# A nanobody interface on an archaeal nucleotidyltransferase domain

An aspartate on a β-strand places a negative charge beside the aromatic and aliphatic side chains of this binding site. The target is an archaeal polymerase beta nucleotidyltransferase domain-containing protein, possibly a single domain of it, and the binder is a nanobody. All structures and changes in binding come from a predictive model, not from laboratory measurement.

Target sequence: MMMQKVRELKKRHLNQLKKELPRIKEELIKLGALKIILFGSAVRNELGLMSDIDLVVIIESNKSYIERSVEIYKKIQPIDVDLLIYTPYEFNHMSKENLFIQHILKEGKLIFERDEKT

Starting nanobody: QVQLVESGGGSVQAGGSLRLSCAASGQIFKIFGLGWFRQAPGKEREGVAALNIPRGSTYYADSVKGRFTVSLDNAKNTVYLQMNSLKPEDTALYYCAASKIYGKPSYFFDGVDYWGQGTQVTVSA

A model of the two together, with the target as the first chain:
Amino acid sequence: MMMQKVRELKKRHLNQLKKELPRIKEELIKLGALKIILFGSAVRNELGLMSDIDLVVIIESNKSYIERSVEIYKKIQPIDVDLLIYTPYEFNHMSKENLFIQHILKEGKLIFERDEKT
Amino acid sequence: QVQLVESGGGSVQAGGSLRLSCAASGQIFKIFGLGWFRQAPGKEREGVAALNIPRGSTYYADSVKGRFTVSLDNAKNTVYLQMNSLKPEDTALYYCAASKIYGKPSYFFDGVDYWGQGTQVTVSA
């Protein structure tokens, strides 16, 4: 009984995460995302009760980092998905300084890149 | 660089409340954790409460659970510590702190990259 309940909860959580990624990706694209990078346990196909989806989102914005993040979280209301929301300037800086972001660049999966004029 | 400036410390009687503020400025996009430590006279500095950025999940030391609340005001880049039901044991110098460590809010207590100057909280019997 208890083991069956745990398995049921894990299945529901996994199914919710599988639905969340396409929904969040589409919403971010509508909001003007330039690049979206998938990271974390979802890249390794290790989704479970302790698994989260992590997305790095590059988007232009005139708002501060915290204000931009809260606004987008309110609009998207992600469930068990972390959104790291950077401008191109901020992301470039983090890619040079921050070991976690550098790891994302090596092992993350680019799932969207807007092909605008270069 | 990230700068942290605390305010809101003071003296209260046991059972009272105080709200600490910490204004964060500079390259705030570098940090993944914000929170509070404290150091009582003759004791080691200890973690009190933290939240991770941007998700806002929180973590509390057992000694303050149910009494203290950490929160973030995005419009002012300010983290707060609401302290209720204060006890004389809560008397300490309270520090705002920030971390570059990504992950659960509990990881914040494992390493701090930026410290504020501290604000004194005194709780009299």

Numbering is sequential along each chain and follows no antibody scheme. Each step makes substitutions in the best nanobody so far, the incumbent, and is compared with it.

## CDR2 and the acidic strand

The first step substitutes P to I at position 54, in CDR2, and the ranking is essentially unchanged. Proline rests against target Y73 and L84, whereas isoleucine meets Y65 and L84. Binder R55 gains a salt bridge to target D54, while binder Y102 loses its hydrogen bond to that aspartate and its packing against L84. These shifts may cancel, and proline stays.

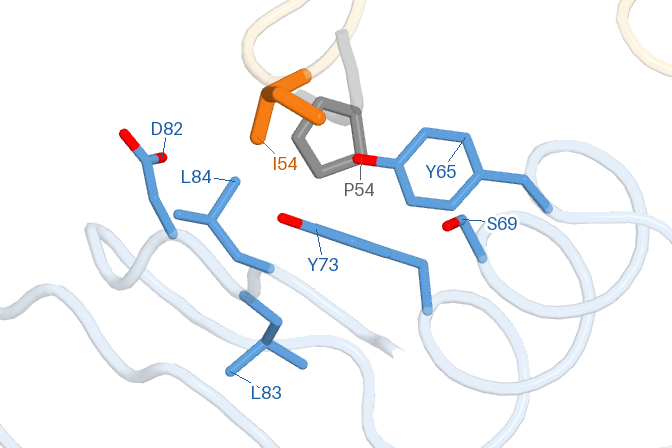
P to I at position 54 near target Y65, Y73 and L84, with the old side chain gray, the new one orange and target residues blue. Each close-up shows one of several predicted models, with close polar atoms joined by dashes; only those that persist from model to model count as bonds in the text.

With R to E at position 55, the nanobody is predicted to bind far worse. The arginine lies against target D80 and forms a salt bridge with D82; the variant cannot be placed reliably. Reversing the charge probably turns attraction into repulsion, and the incumbent stands.

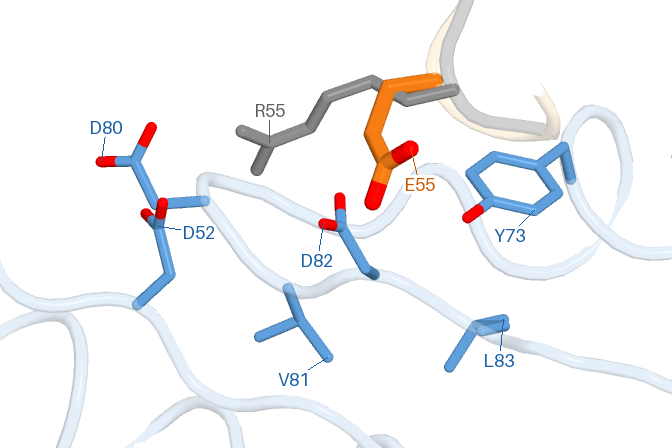
R to E at position 55, overlaid on the earlier pose, with target Y73, D80 and D82.

## CDR1, CDR3 and the hydrophobic surface

The next step combines K to N at position 30, F to P at position 32 and Y to R at position 102, and ranks far lower. In the incumbent's CDR1, K30 touches target H93 and M94, and F32 covers target L84, M94 and F100. In CDR3, Y102 hydrogen-bonds to target D54 and D82. The discarded variant has no dependable pose. Proline may distort CDR1, but its effect cannot be separated from the others.

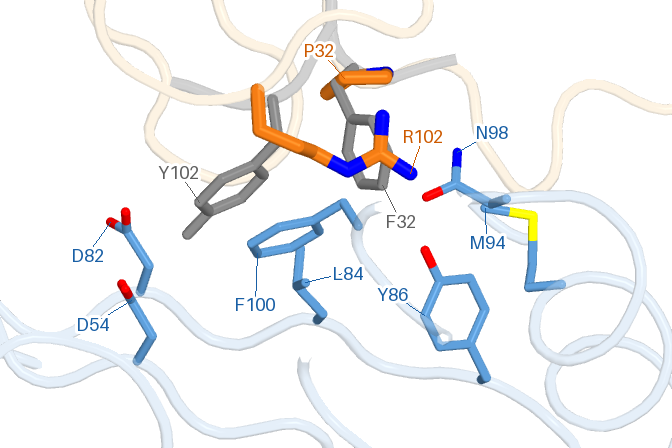
Y to R at position 102 and F to P at position 32, overlaid on the earlier pose, with target D54, D82, L84 and F100.

On its own, F to L at position 32 makes the nanobody less likely to bind, by the model, and leaves its placement uncertain. Leucine is still hydrophobic, so the patch formed by target L84, M94 and F100 seems to prefer the breadth of an aromatic ring. Phenylalanine is retained.

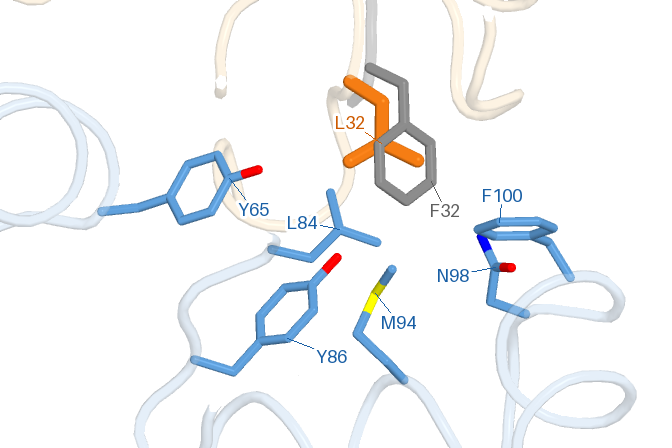
F to L at position 32, with target L84, M94 and F100.

A variant with I to V at position 28, F to N at position 29 and K to N at position 104 comes out far behind in the prediction and is dropped. Binder I28 leans on target I66, binder F29 nestles among target Y65, Y86, E90, H93 and M94, and binder K104 makes no stable contact. No convincing complex emerges after the substitutions. Exchanging the well-enclosed ring for a small amide is a plausible cause, though it is not isolated.

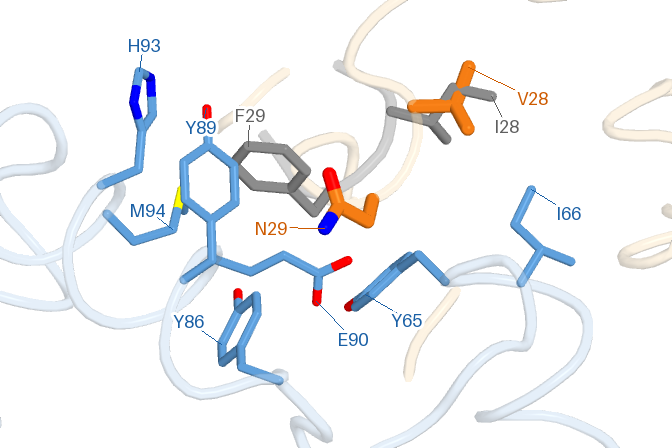
F to N at position 29 and I to V at position 28, overlaid on the earlier pose, with target Y65, I66, Y86 and H93.

Together, K to H at position 30, R to V at position 55 and Y to M at position 102 rank far lower, so the incumbent remains. The model cannot settle on an orientation. The side chains that bond to target D82 and D54 have become nonpolar, which may leave those carboxylates without partners.

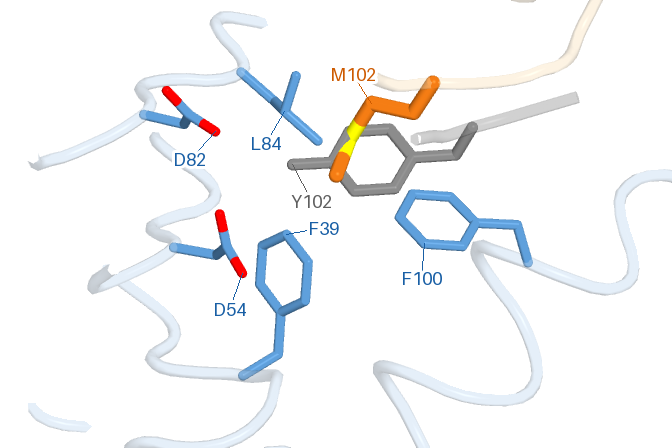
Y to M at position 102, with target D54, D82, L84 and F100.

Substituting K to G at position 30, F to Y at position 32 and G to A at position 33 leaves the prediction about level. Binder G30 only grazes target M94, and A33 has no regular partner. Binder Y32 keeps ring contact with target L84 and F100 and adds a hydrogen bond to Y86, which binder F29 no longer touches. The backbone of binder I31 also bonds to target Y65. Gains may offset losses, and nothing is carried forward.

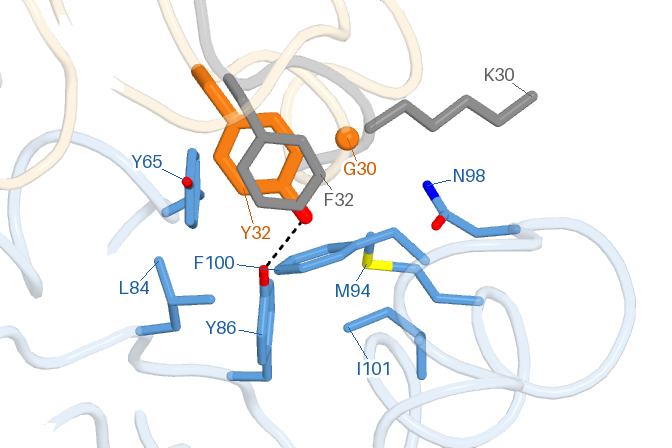
F to Y at position 32 and K to G at position 30, with target L84, Y86, M94 and F100.

The combination of K to R at position 30, F to M at position 32 and Y to F at position 102 is predicted to bind far worse and is set aside. Its pose is unresolved. The substitutions look conservative, yet they remove both the ring over target L84 and the hydroxyl that reaches target D54 and D82. Either loss could matter.

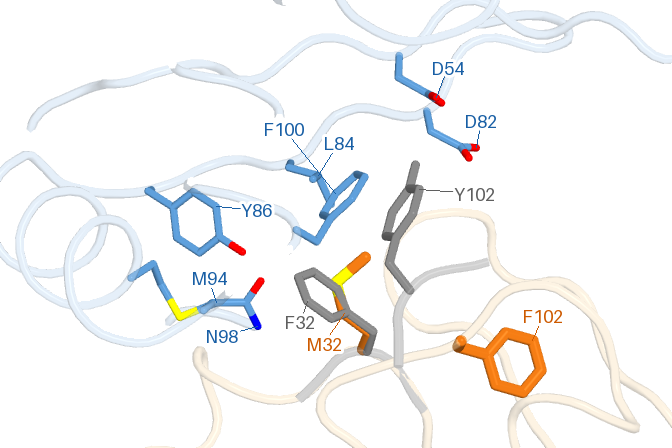
F to M at position 32 and Y to F at position 102, overlaid on the earlier pose, with target D54, D82, L84 and F100.

With F to Y at position 32, P to A at position 54 and Y to R at position 102, the design ranks higher and becomes the incumbent. Binder Y32 stays on target L84 and hydrogen-bonds to Y86, while the smaller A54 touches only target Y73. Binder R102 replaces the hydrogen bonds to target D54 and D82 with salt bridges, as suits an acidic patch. New hydrogen bonds also join binder Q27 to target H93 and the binder I31 backbone to target Y65. No substitution can take sole credit, but the earlier setback involving R102 now appears to depend on the substitutions that accompanied it.

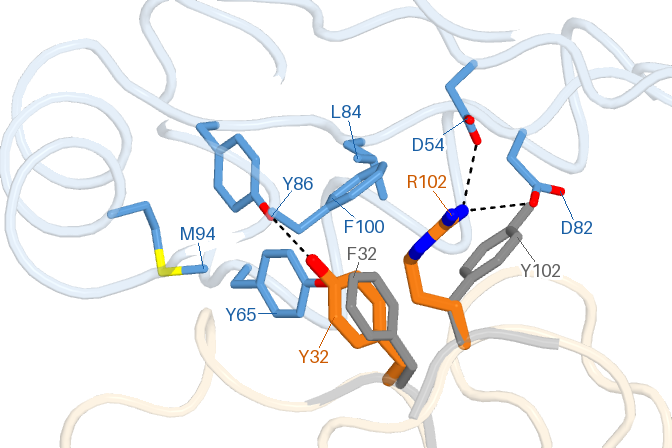
Y to R at position 102 and F to Y at position 32, with the old binder overlaid on the new pose, near target D54, D82, L84 and Y86.

## CDR2 beside target Y73

Substituting R to Q at position 55 puts the design behind in the prediction. The incumbent's arginine pairs with target D82 and hydrogen-bonds to the backbone of P78 and V81. Glutamine preserves packing against target Y73 but offers D82 only a neutral hydrogen bond and misses the backbone. Charge and reach probably both contribute, and arginine is kept.

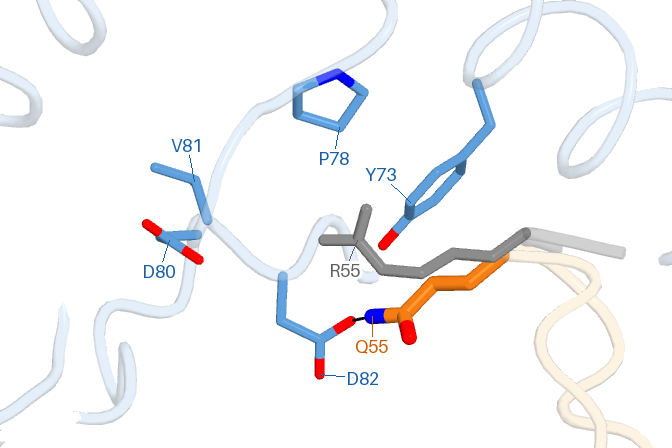
R to Q at position 55, with target Y73, P78, V81 and D82.

After A to Y at position 54, the nanobody is far less likely to bind, by the model. Alanine sits against target Y73, whereas the tyrosine variant finds no reliable fit. Since proline and isoleucine are tolerated, the space probably admits moderate bulk but not a long aromatic side chain. Alanine stays.

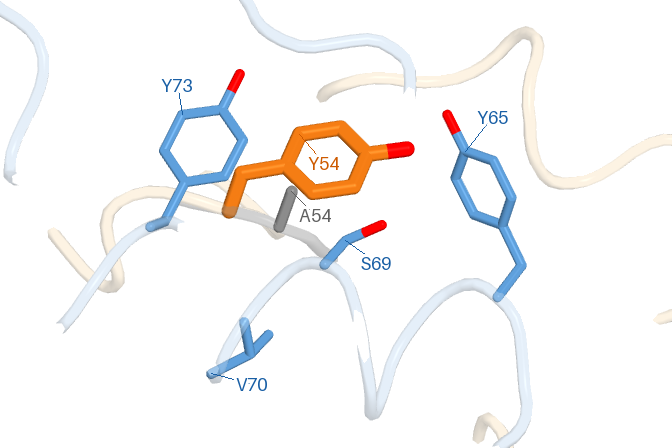
A to Y at position 54, with target Y65, S69, V70 and Y73.

## CDR1 against the helices

A step joining F to Y at position 29, I to V at position 31 and R to K at position 55 ranks far lower and is not adopted. With no trustworthy pose, the explanation is tentative. A hydroxyl may fit poorly between target Y65 and H93, and lysine cannot reproduce arginine's spread of hydrogen bonds near target D82. Binder I31 contacts the target only through its backbone, making it a less obvious cause.

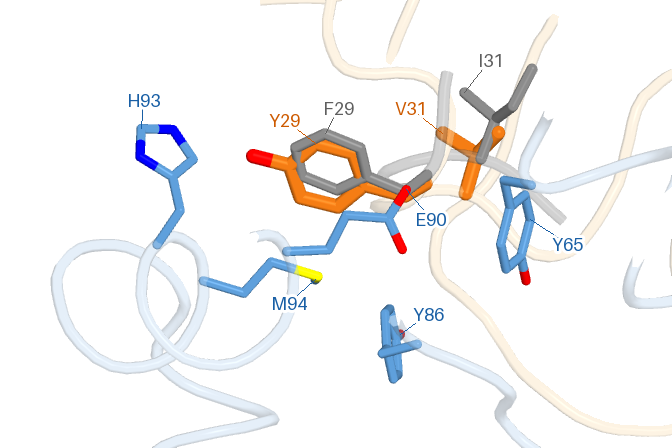
F to Y at position 29 and I to V at position 31, with target Y65, Y86, E90 and H93.

The variant carrying F to G at position 29, Y to N at position 32 and I to L at position 53 comes out far behind, leaving the incumbent in place. It removes the CDR1 rings that meet target Y86 and its neighbours, and reshapes a CDR2 side chain lying on target I66. Its binding geometry is uncertain, and lost aromatic packing is the likeliest reason.

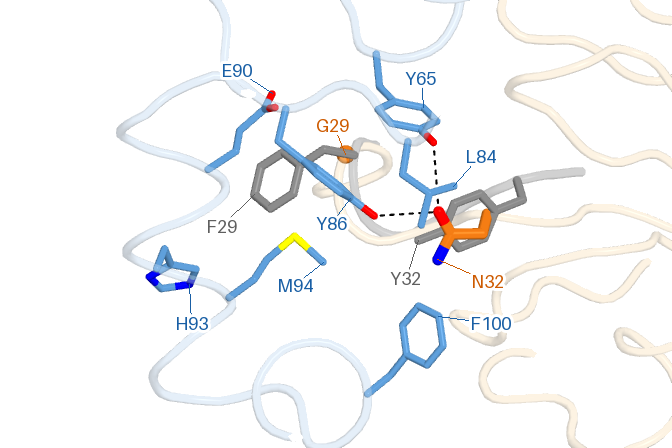
F to G at position 29 and Y to N at position 32, with target Y65, L84, Y86 and M94.

With I to T at position 28 alone, the nanobody is predicted to bind better and becomes the incumbent. Threonine, smaller and more polar but still β-branched, keeps the contact with target I66 and gives up Y65. Binder N74 gains a hydrogen bond to the target E67 backbone, while binder I31 loses its bond to target Y65. The nanobody may sit more comfortably along this helix, although the contacts do not clearly explain the gain.

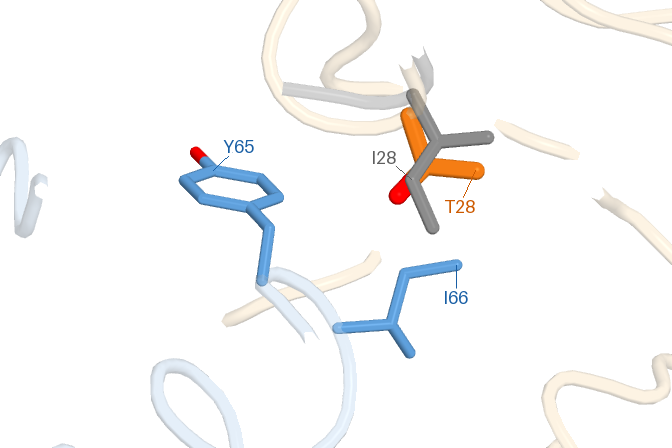
I to T at position 28, with target Y65 and I66.

## The rim of the interface

Combining N to R at position 52, A to G at position 54 and K to R at position 104 brings the design out ahead in the prediction, and all three are carried forward. Binder R52 brushes target D82, where asparagine has no lasting contact. Binder G54 skims target S69, V70 and Y73, and position 104 still has no steady partner. Binder F29 gains contact with target Y89, while R102 loses its salt bridge to target D82. Added charge near the aspartate and less bulk against the helix may both help.

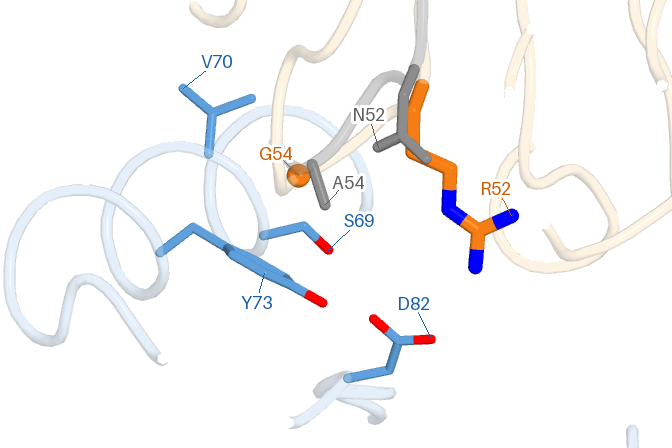
A to G at position 54 and N to R at position 52, with target S69, V70, Y73 and D82.

The substitution K to R at position 30 makes no appreciable difference to the ranking. Both side chains form a salt bridge with target E97, though arginine gives up the packing on H93. Either positive group seems adequate, and lysine remains.

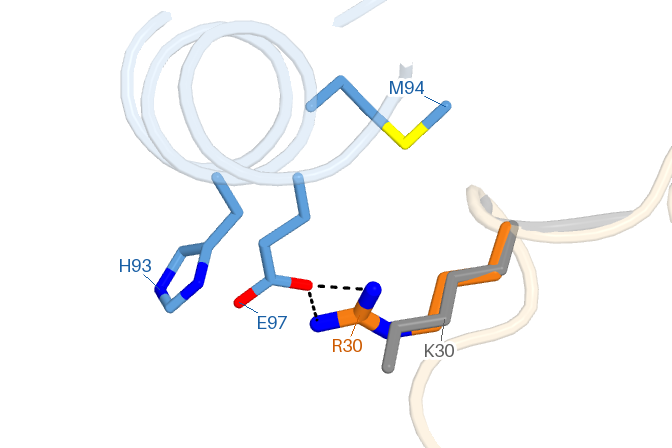
K to R at position 30, with target H93, M94 and E97.

With S to W at position 106, in CDR3, the design ranks higher and replaces the incumbent. Neither residue holds a contact with the target, so the effect is presumably indirect, perhaps through loop shape. Binder I101 now lies against target F100 and bonds through its backbone to N98. Binder R102 releases target D54 and F100, and binder Y32 loses its hydrogen bond to target Y86.

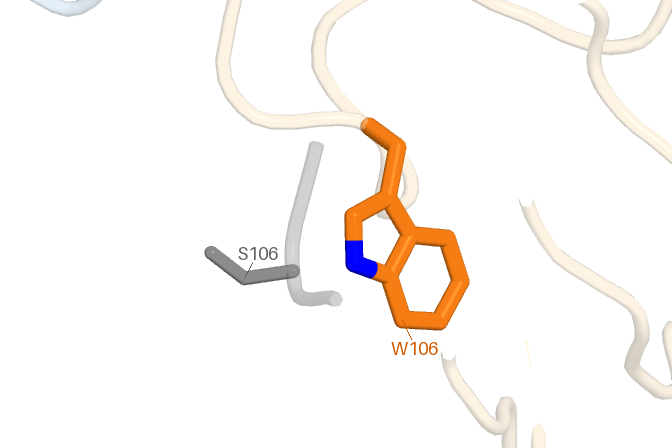
S to W at position 106, with the old binder overlaid on the new pose and no target residue close enough to draw.

## The interface as a whole

This incumbent is the best design overall. It ranks far higher than the starting nanobody, and its interface is predicted with confidence.

Final nanobody: QVQLVESGGGSVQAGGSLRLSCAASGQTFKIYGLGWFRQAPGKEREGVAALRIGRGSTYYADSVKGRFTVSLDNAKNTVYLQMNSLKPEDTALYYCAASKIRGRPWYFFDGVDYWGQGTQVTVSA

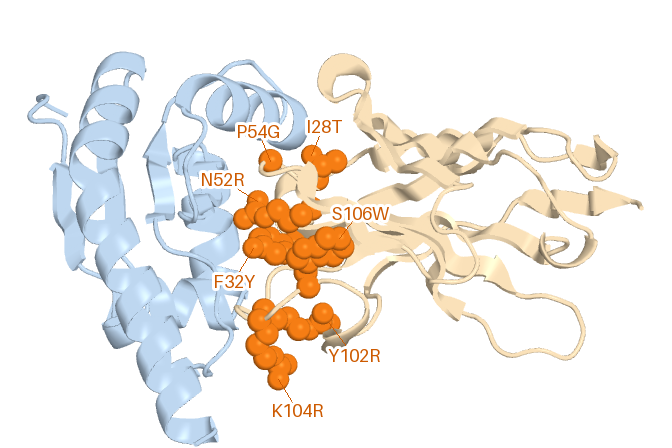
The final complex, with the target pale blue, the binder pale orange and side chains that differ from the start as orange spheres.

The predictions favor aromatic side chains in CDR1: phenylalanine at position 29, enclosed by target Y65, Y86, Y89, E90, H93 and M94, and a ring at position 32 over target L84. In the final complex, binder Y32 also touches target I53 and hydrogen-bonds to target D52. They favor positive charge facing target D82, which forms salt bridges with binder R55 and R52; the evidence is most direct for R55.

Around this core, the model prefers threonine to isoleucine at position 28, where it joins binder I53, L72, N74 and N77 around target I66. It accepts lysine or arginine at position 30, opposite target E97, and its higher-ranked designs have a small residue at position 54. In CDR3 it favors tryptophan at position 106, with binder I101 covering target L84 and F100. The predictions argue against an acidic or neutral residue at position 55, a large aromatic at position 54 and loss of the ring at position 32. Replacing F29 also looks unfavorable, although that evidence comes only from combined substitutions.